# Design review: a 74-residue minibinder against the C-terminal acetoin utilization protein of Lactiplantibacillus plantarum

The target is the C-terminal acetoin utilization protein from Lactiplantibacillus plantarum; the sequence below may be one domain of it. The binder is a minibinder of 74 residues. All structures here, and the direction of every change in binding, were predicted by computation and never checked by measurement.

Target sequence: MDQIMETAVQTVAATAQLETAIATMRKHKIGVLPVMTGDQVVGIITNNDILDAFLNIAGYGQPGIVTRVVVHHDHVGVIFAIGKVLTEHDLSIQTLMVVNHQAEKVIELHVNSEQAADVNQVLTAAGFEVQPVSD

Starting binder: SRREELKKALEEFKKEREENGADSEKALKAAGDVVEAALFANDGLVVDLSDSDQDSLPDFMKALAEAVIEYLSD

This is the structural model for those sequences.
Amino acid sequence: MDQIMETAVQTVAATAQLETAIATMRKHKIGVLPVMTGDQVVGIITNNDILDAFLNIAGYGQPGIVTRVVVHHDHVGVIFAIGKVLTEHDLSIQTLMVVNHQAEKVIELHVNSEQAADVNQVLTAAGFEVQPVSD
Amino acid sequence: SRREELKKALEEFKKEREENGADSEKALKAAGDVVEAALFANDGLVVDLSDSDQDSLPDFMKALAEAVIEYLSD
Repeated sequence: MDQIMETAVQTVAATAQLETAIATMRKHKIGVLPVMTGDQVVGIITNNDILDAFLNIAGYGQPGIVTRVVVHHDHVGVIFAIGKVLTEHDLSIQTLMVVNHQAEKVIELHVNSEQAADVNQVLTAAGFEVQPVSD
Repeated sequence: SRREELKKALEEFKKEREENGADSEKALKAAGDVVEAALFANDGLVVDLSDSDQDSLPDFMKALAEAVIEYLSD
């Protein structure tokens, strides 16, 4: 029976999901969360680590393919144009977001695995600048 | 500002929807401008379309716009 409790210090288990760590940090308004294996501190998670992981998502743990469309300054109408190409090729996506990657803004798409065979080629052929995630 | 760009995009979307119908190409482009402005104003906003109908461009754009507007309404 574990009789040690740290009521003033919040921690997270090394086996905990990322969402648990985020929820703990937001609930207690803390920017650093020690990671535990039993009684041993094995690392820390910071707000920047969470943000970096989110910004560099490669689609691990979700079926499908992750790809990035580079958005140059003043490229208006890119969302509509992407939607047109995707629907014309019967492709669908799980998520869409705008992120900063290597000092550029990109639109990151998580494309469903059943329809992902050549999304990078489709987008490139339509004239988009694509940065495939796995390469 | 990016917030002023979003306000302009919303006004144009409402106008095009009223004049030309929600499925018109002009309304769909305007919806795309709303989404674009909102996403660029809110770095890291994840739009989840997993349960949305994406069989046509109007369905895709409506689902995307609705997800963004719902997020901004909170």

The site combined three kinds of surface. A target helix offered Val78, Ile79, Phe80, Gly83, Lys84 and Thr87. Strands offered Gln94 to Val98, with Lys105 and Ile107 alongside. Loops added His72, His73, Val76, Gly77, Ser92 and Ile93. The site was thus largely greasy, with exposed backbone and a positive charge at Lys105.

The starting binder met it with three elements. Its helix 2 lay against Ile79 and Phe80, its strand 1 paired backbone to backbone with the target around Leu96, and its helix 3 covered Phe80, Gly83 and Ile93. Each mutant below was compared with the parent, the best design up to that point. Mutations predicted to improve binding entered the parent; all others were dropped.

## 1. Lys29Arg and Phe40Tyr

The Lys29Arg, Phe40Tyr mutant was predicted to show essentially unchanged binding, so the parent stayed as it was. Both positions sit on the binder's helix 2. Lys29 packed on the target's Phe80, and Arg29 did the same. Phe40 had packed on the target's Val71, Val98 and Lys105, whereas Tyr40 kept only Lys105. The binder's Leu39 also lost its contact with Ile79. These losses would suggest a weaker mutant, so the contacts do not explain the neutral result.

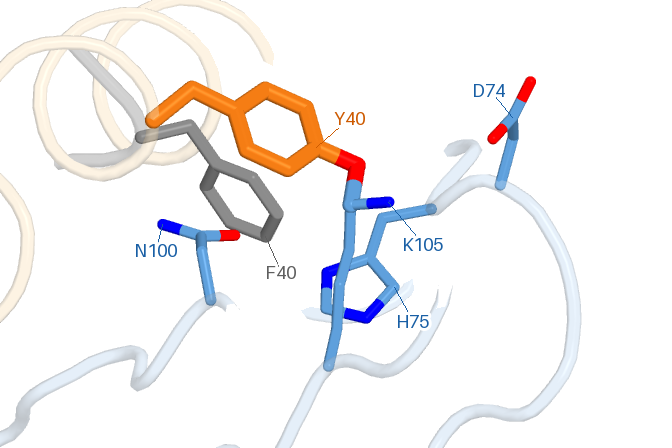
Phe40Tyr near the target's Asp74, His75, Asn100 and Lys105, with the old side chain in gray, the new one in orange and the target's residues in blue. Dashes in these pictures mark polar contacts in a single prediction; the text follows the consensus of the predictions, so the two can differ.

## 2. Lys29Arg and Val47Leu

In comparison to the parent, the binder carrying Lys29Arg and Val47Leu was predicted to gain affinity for the target, and both mutations were carried forward. Arg29 again packed on the target's Phe80, as Lys29 had. Position 47 lies in strand 1, where the backbone hydrogen bonds with the target's Leu96 were kept. Leucine is larger and greasier than valine, which may suit this aliphatic neighbor, but the listed contacts showed no direct gain. Lys29Arg had also been part of a neutral mutant, which hints at Val47Leu without proving it.

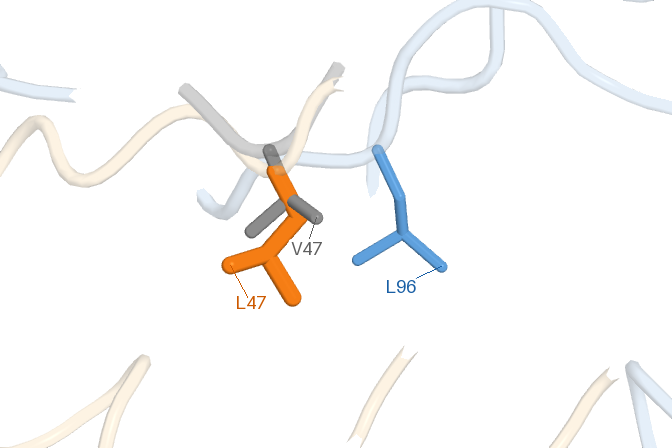
Val47Leu beside the target's Leu96.

## 3. Leu39Ile and Tyr71Phe

Per the modelling, Leu39Ile with Tyr71Phe appeared to boost binding, and the pair joined the parent. On helix 2, Leu39 had packed on the target's Leu96, Met97 and Val98; Ile39 packed instead on Ile79, Val98, Lys105 and Ile107. Nearby, the binder's Phe40 gave up Val98 for His72 and His73, Val46 lost Thr95, and Leu45 gained backbone hydrogen bonding with Val98. Position 71, on helix 3, had no steady target contact before or after. The branched isoleucine probably fitted this greasy pocket well, although Tyr71Phe was never tested apart from it.

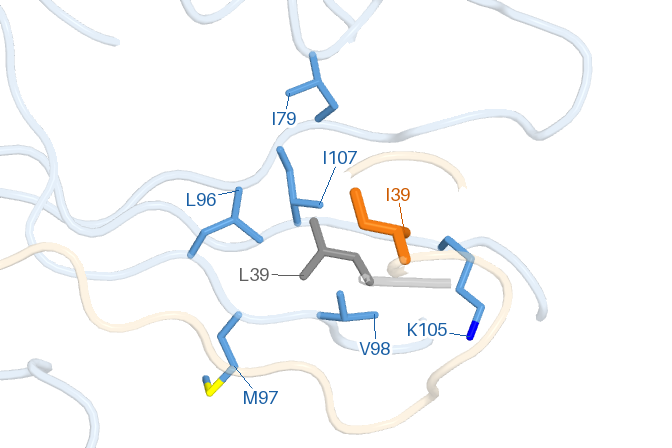
Leu39Ile among the target's Ile79, Leu96, Met97, Val98, Lys105 and Ile107.

## 4. Val35Ile, Asn42Leu and Leu47Tyr

With the parent as reference, predicted affinity following Val35Ile, Asn42Leu and Leu47Tyr decreased by a large margin, and the parent was kept. In the parent, Val35 on helix 2 packed on the target's Ile79, Asn42 in a loop only grazed Val98 and Lys105, and Leu47 paired with and packed on Leu96. The mutant gave no trustworthy placement on the target, so its new contacts cannot be read. Tyrosine's bulk and polar hydroxyl may have suited the space beside Leu96 poorly, but the three mutations cannot be separated.

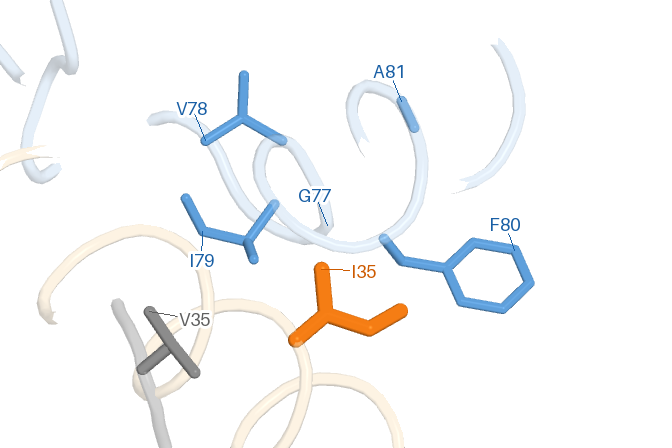
Val35Ile, laid onto the parent's pose, near the target's Gly77, Val78, Ile79, Phe80 and Ala81.

## 5. Gly32Met and Glu36Ile

Mutant: Gly32Met with Glu36Ile; predicted classification: strongly affinity-reducing. The parent was unchanged. Both residues lie on helix 2. Gly32 sat close to the target's Ile79 and Phe80 with only slight contact. The side chain of Glu36 hydrogen-bonded to the backbone of Gly77, Val78 and Ile79 and packed on the same residues. No reliable pose came back for the mutant. Isoleucine's side chain cannot form hydrogen bonds, which probably contributed, though a bulky methionine at position 32 may have mattered too.

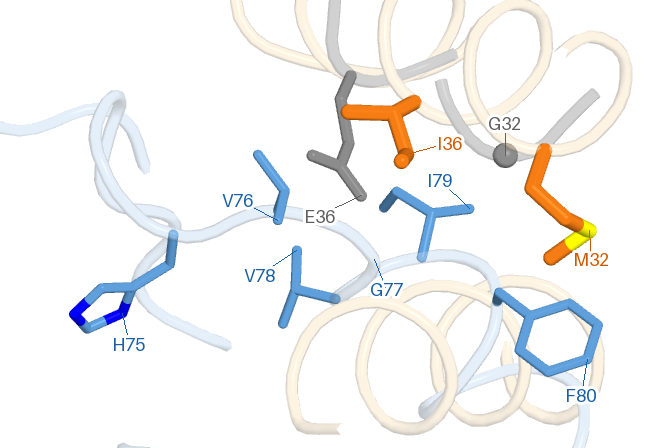
Glu36Ile and Gly32Met, laid onto the parent's pose, near the target's His75 to Phe80.

## 6. Leu28Val and Asp48Tyr

Modelling suggested that, upon Leu28Val and Asp48Tyr, the binder lost a great deal of affinity for the target, so neither mutation was kept. Leu28, on helix 2, packed on the target's Phe80. Asp48, in strand 1, made only light contact with Gln94. The modelled complex was too uncertain to show what replaced them. Tyrosine is far larger than aspartate and lacks its charge, so it may have been the more disruptive change, but this mutant alone could not settle that.

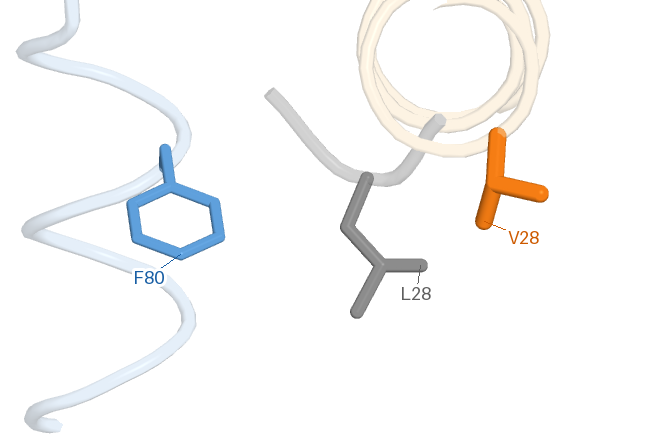
Leu28Val, laid onto the parent's pose, beside the target's Phe80.

## 7. Gly32Ala and Gln54Glu

The Gly32Ala, Gln54Glu mutant was predicted to show much poorer binding, and the parent remained in place. Gly32 sat near the target's Ile79 and Phe80. Gln54, in a binder loop, packed on Ser92, and its side chain hydrogen-bonded to the backbone of Ile93. The mutant's pose could not be trusted. Glutamate is about the same size as glutamine but negatively charged, so charge is a plausible problem at position 54; the added methyl group at position 32 cannot be excluded.

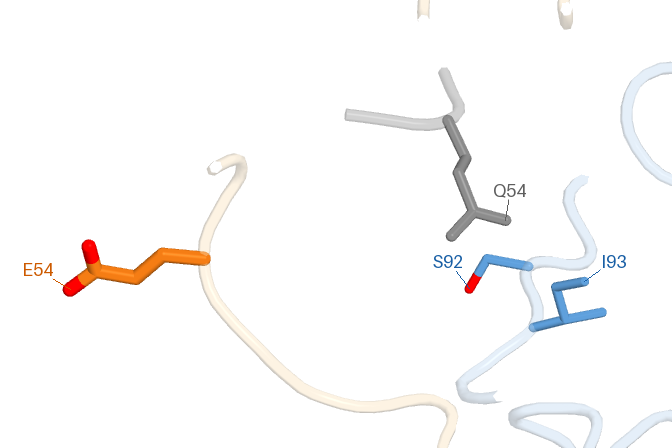
Gln54Glu, laid onto the parent's pose, near the target's Ser92 and Ile93.

## 8. Val35Ile and Val46Tyr

In comparison to the parent, the binder carrying Val35Ile and Val46Tyr was predicted to suffer a large loss of affinity for the target, and it was set aside. Val35 packed on the target's Ile79 from helix 2, and Val46 packed on Met97 from strand 1. Again the prediction did not settle on a binding pose. A large aromatic ring replacing the compact Val46 is a likely source of trouble, but Val35Ile was present as well.

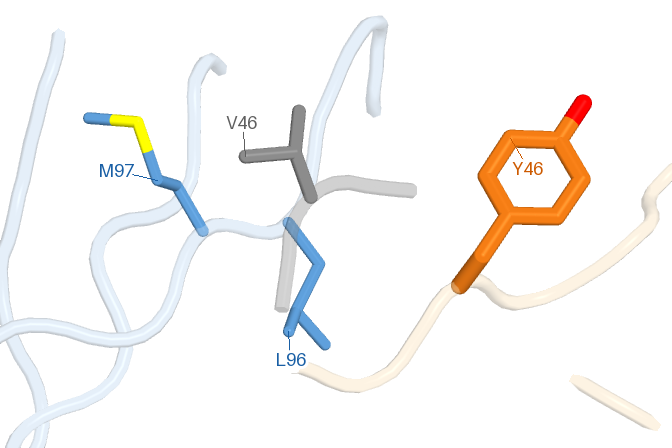
Val46Tyr, laid onto the parent's pose, near the target's Leu96 and Met97.

## 9. Arg2Lys and Asp43Met

Per the modelling, Arg2Lys with Asp43Met appeared to compromise binding, and the parent stood. Here the new contacts could be read. Arg2, on helix 1, had hydrogen-bonded to and packed on the target's His73; Lys2 held no steady contact. Asp43, in a loop, had formed a salt bridge with Lys105; Met43 only brushed Val98. The binder's Leu28 also lost Phe80. Methionine has no charge to pair with Lys105, which probably explains part of the loss.

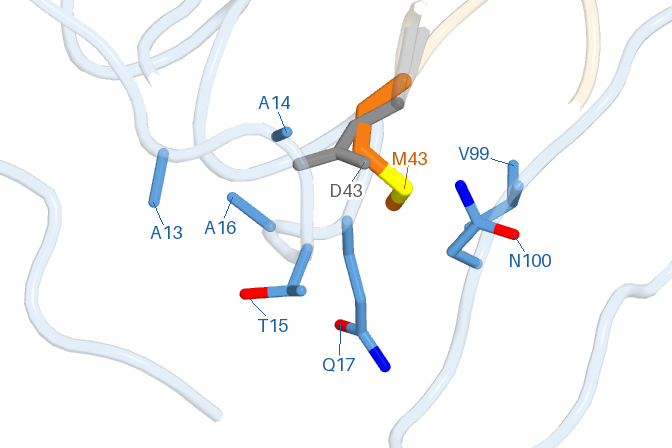
Asp43Met with the target's Ala13 to Gln17, Val99 and Asn100.

## 10. Leu47Ile, Gln54Tyr and Leu64Phe

With the parent as reference, predicted affinity following Leu47Ile, Gln54Tyr and Leu64Phe decreased sharply, and none of the three was retained. Leu47 paired with and packed on the target's Leu96, Gln54 packed on Ser92 and hydrogen-bonded through its side chain to the backbone of Ile93, and Leu64 on helix 3 lightly touched Ile79 and Leu96. No dependable pose emerged. Tyrosine is much bulkier than glutamine and has no amide, a possible cause at position 54, but the result cannot be assigned to one mutation.

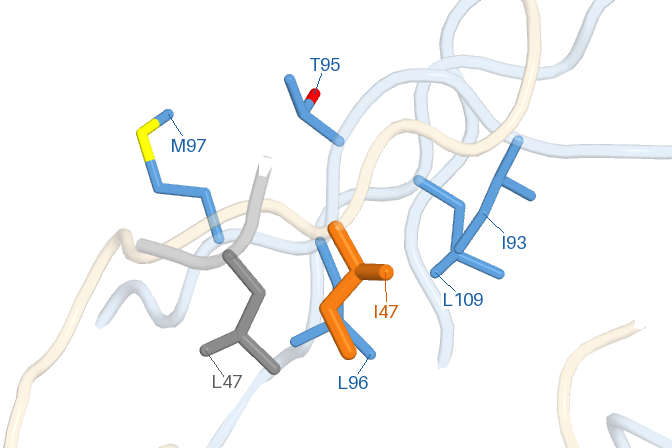
Leu47Ile, laid onto the parent's pose, among the target's Ile93, Thr95, Leu96, Met97 and Leu109.

## 11. Arg2Gln, Arg29Glu and Phe60Asp

Mutant: Arg2Gln, Arg29Glu and Phe60Asp; predicted classification: strongly affinity-reducing. The parent was left alone. Arg2 had engaged the target's His73 and Arg29 had packed on Phe80. Phe60, on helix 3, had packed on Gly83, Leu86, Thr87 and Ile93. The mutant had no pose worth interpreting. Aspartate is small and charged, so it could not have replaced Phe60's greasy contacts, but two arginines were lost at the same time.

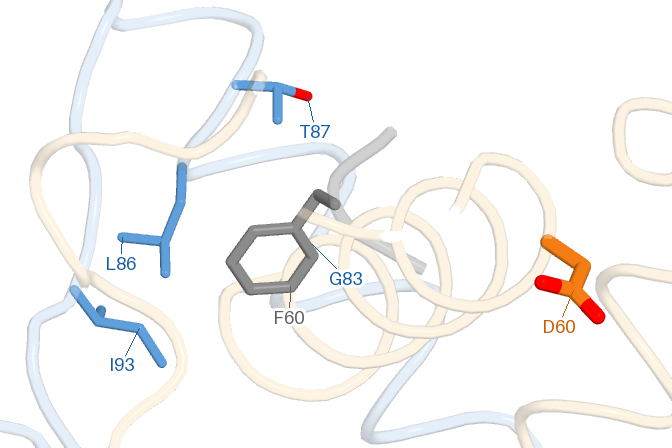
Phe60Asp, laid onto the parent's pose, near the target's Gly83, Leu86, Thr87 and Ile93.

## 12. Ile39Phe and Phe40Asn

Modelling suggested that, upon Ile39Phe and Phe40Asn, the binder lost affinity for the target, and the parent was retained. Ile39 had packed on the target's Ile79, Val98, Lys105 and Ile107; Phe39 shifted to Val98, Val99, Asn100 and Lys105. Phe40 had packed on Val71, His72, His73 and Lys105, while Asn40 merely grazed Lys105. The salt bridge between the binder's Asp43 and Lys105 also disappeared. Asparagine is smaller and more polar than phenylalanine, which probably accounts for the contacts lost at position 40.

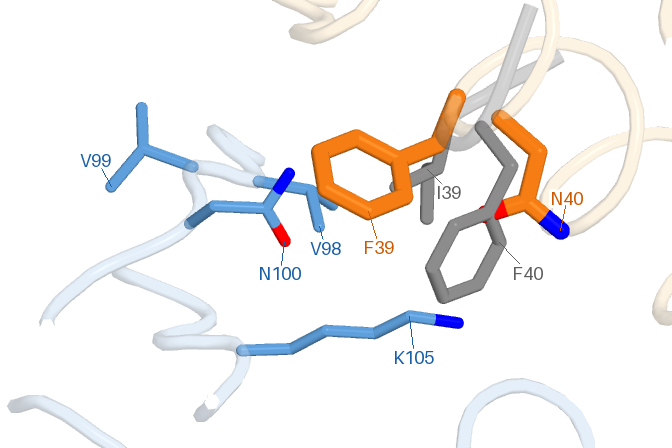
Ile39Phe and Phe40Asn near the target's Val98, Val99, Asn100 and Lys105.

## 13. Asn42Ser, Phe60Gln and Asp74Asn

The Asn42Ser, Phe60Gln, Asp74Asn mutant was predicted to show better binding, and all three mutations entered the parent. Phe60 had packed on the target's Gly83, Leu86, Thr87 and Ile93. Gln60 covered less, packing on Ser92 and Ile93, but its side chain hydrogen-bonded to the backbone of Ile93. Ser42 grazed Val98 and Lys105 just as Asn42 had, and position 74 touched nothing steadily in either design. The binder's Leu49 gained packing on Gln94. The new polar contact at position 60 is a reasonable explanation, though not an isolated one.

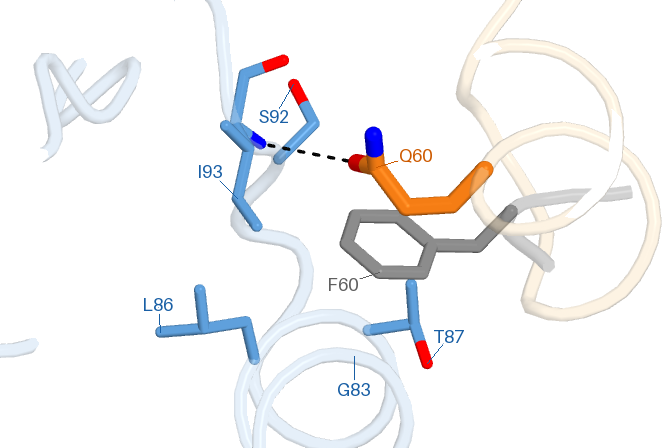
Phe60Gln among the target's Gly83, Leu86, Thr87, Ser92 and Ile93.

## 14. Leu28Val and Pro58Ala

In comparison to the parent, the binder carrying Leu28Val and Pro58Ala was predicted to show almost no change in affinity for the target, and the parent was not replaced. Val28 still packed on the target's Phe80, as Leu28 had, and position 58 on helix 3 had no steady target contact either way. A smaller aliphatic side chain was apparently enough against Phe80. This makes Asp48Tyr the likelier culprit in mutant 6, although the parent had changed in between.

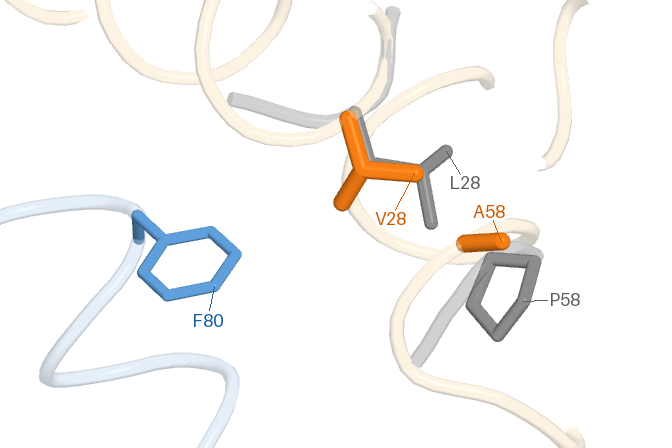
Leu28Val and Pro58Ala, with the target's Phe80.

## 15. Leu28Met and Leu49Gln

Per the modelling, Leu28Met with Leu49Gln appeared to compromise binding severely, and the parent was kept. Leu28 packed on the target's Phe80. Leu49, in a loop, packed on Ile93 and Gln94 and shared backbone hydrogen bonds with Gln94. The mutant's placement was not reliable. Glutamine is polar where leucine had met Ile93, a plausible weakness, but Leu28Met was not tested separately.

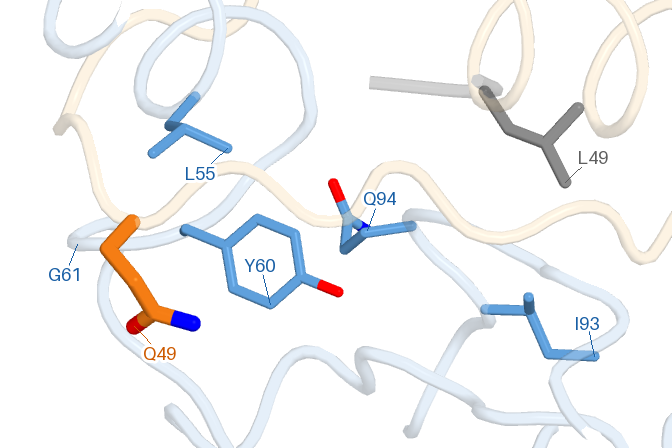
Leu49Gln, laid onto the parent's pose, near the target's Leu55, Tyr60, Gly61, Ile93 and Gln94.

## 16. Arg2Tyr, Gln60Glu and Met61Leu

With the parent as reference, predicted affinity following Arg2Tyr, Gln60Glu and Met61Leu fell by a large margin, and the parent was unaltered. Arg2 held the target's His73, Gln60 packed on Ser92 and Ile93 and hydrogen-bonded through its side chain to the backbone of Ile93, and Met61 on helix 3 packed on Ile79 and Phe80. No credible pose was obtained. Glutamate brings a negative charge to position 60, which may have been unwelcome, as with Phe60Asp; the three changes remain entangled.

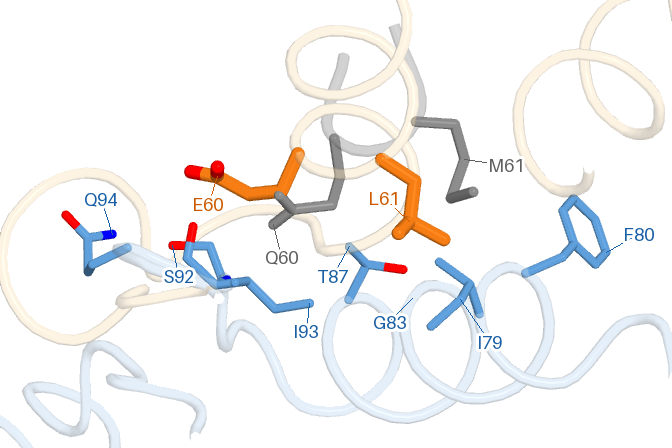
Met61Leu and Gln60Glu, laid onto the parent's pose, near the target's Ile79, Phe80, Gly83, Thr87 and Ser92 to Gln94.

## 17. Asp48Glu and Leu49Phe

Mutant: Asp48Glu with Leu49Phe; predicted classification: strongly affinity-reducing. Neither mutation was adopted. Asp48 only skimmed the target's Gln94 and Thr95, while Leu49 packed on Ile93 and Gln94 and paired with Gln94 through its backbone. The pose was again too uncertain to read. Asp48Glu preserved the charge, so the bulkier aromatic ring at position 49 is the more suspect change, though only tentatively.

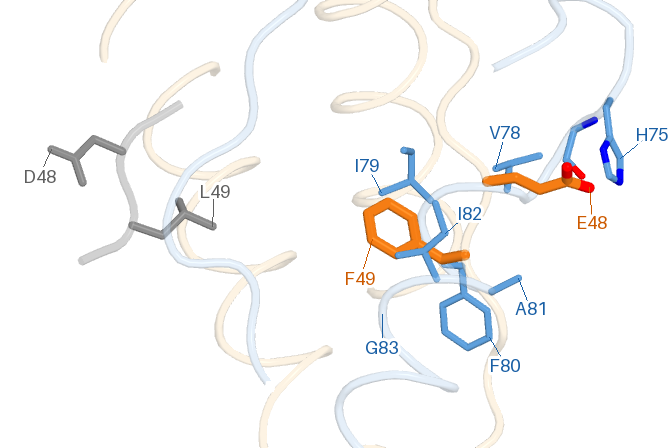
Asp48Glu and Leu49Phe, laid onto the parent's pose, near the target's His75, Val76 and Val78 to Gly83.

## The best design

The best design was mutant 13. It carried Lys29Arg, Leu39Ile, Asn42Ser, Val47Leu, Phe60Gln, Tyr71Phe and Asp74Asn relative to the start. Its predicted binding was far better than the starting binder's, and its modelled interface was confident.

Final binder: SRREELKKALEEFKKEREENGADSEKALRAAGDVVEAAIFASDGLVLDLSDSDQDSLPDQMKALAEAVIEFLSN

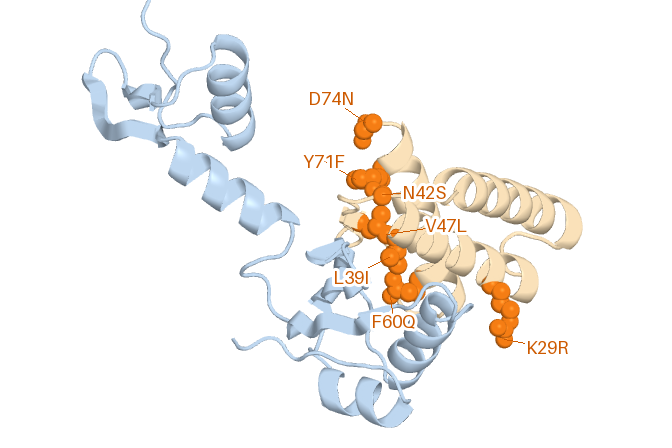
The whole final complex, with the target in pale blue, the binder in pale orange and the side chains that differ from the start as orange spheres.

## What this target wants from a binder

The predictions favor a greasy helix 2 with a few well-placed polar groups. Position 28 needs an aliphatic side chain against the target's Phe80, and leucine and valine served about equally. Isoleucine was the best residue seen at 39, near Ile79, Val98 and Ile107. An aromatic residue looks preferable at 40, where tyrosine appeared in a neutral mutant and asparagine in a weaker one. Glu36, which reaches the backbone of Gly77 and Val78, and Asp43, which pairs with Lys105, are best left alone.

Along the edge formed by Gln94 to Val98, the predictions favor keeping the backbone pairing and using compact aliphatic residues. Leucine is the safest choice at 47 and 49, and valine at 46. Every mutant with an aromatic residue at one of these three positions was predicted to be far worse, always in company with other mutations.

Around Ser92 and Ile93, glutamine is favored at both 54 and 60. Mutants with an acidic residue at either position lost heavily, though never with that change alone. Arg2, beside His73, also seems worth keeping, since all three mutants that replaced it were weaker.

The main things to avoid are added bulk at Gly32 or along the strand, and negative charge near Ile93. Most of the heavy losses came from combined mutations, so testing Val35Ile, Gly32Ala and Leu28Met singly would teach the most next.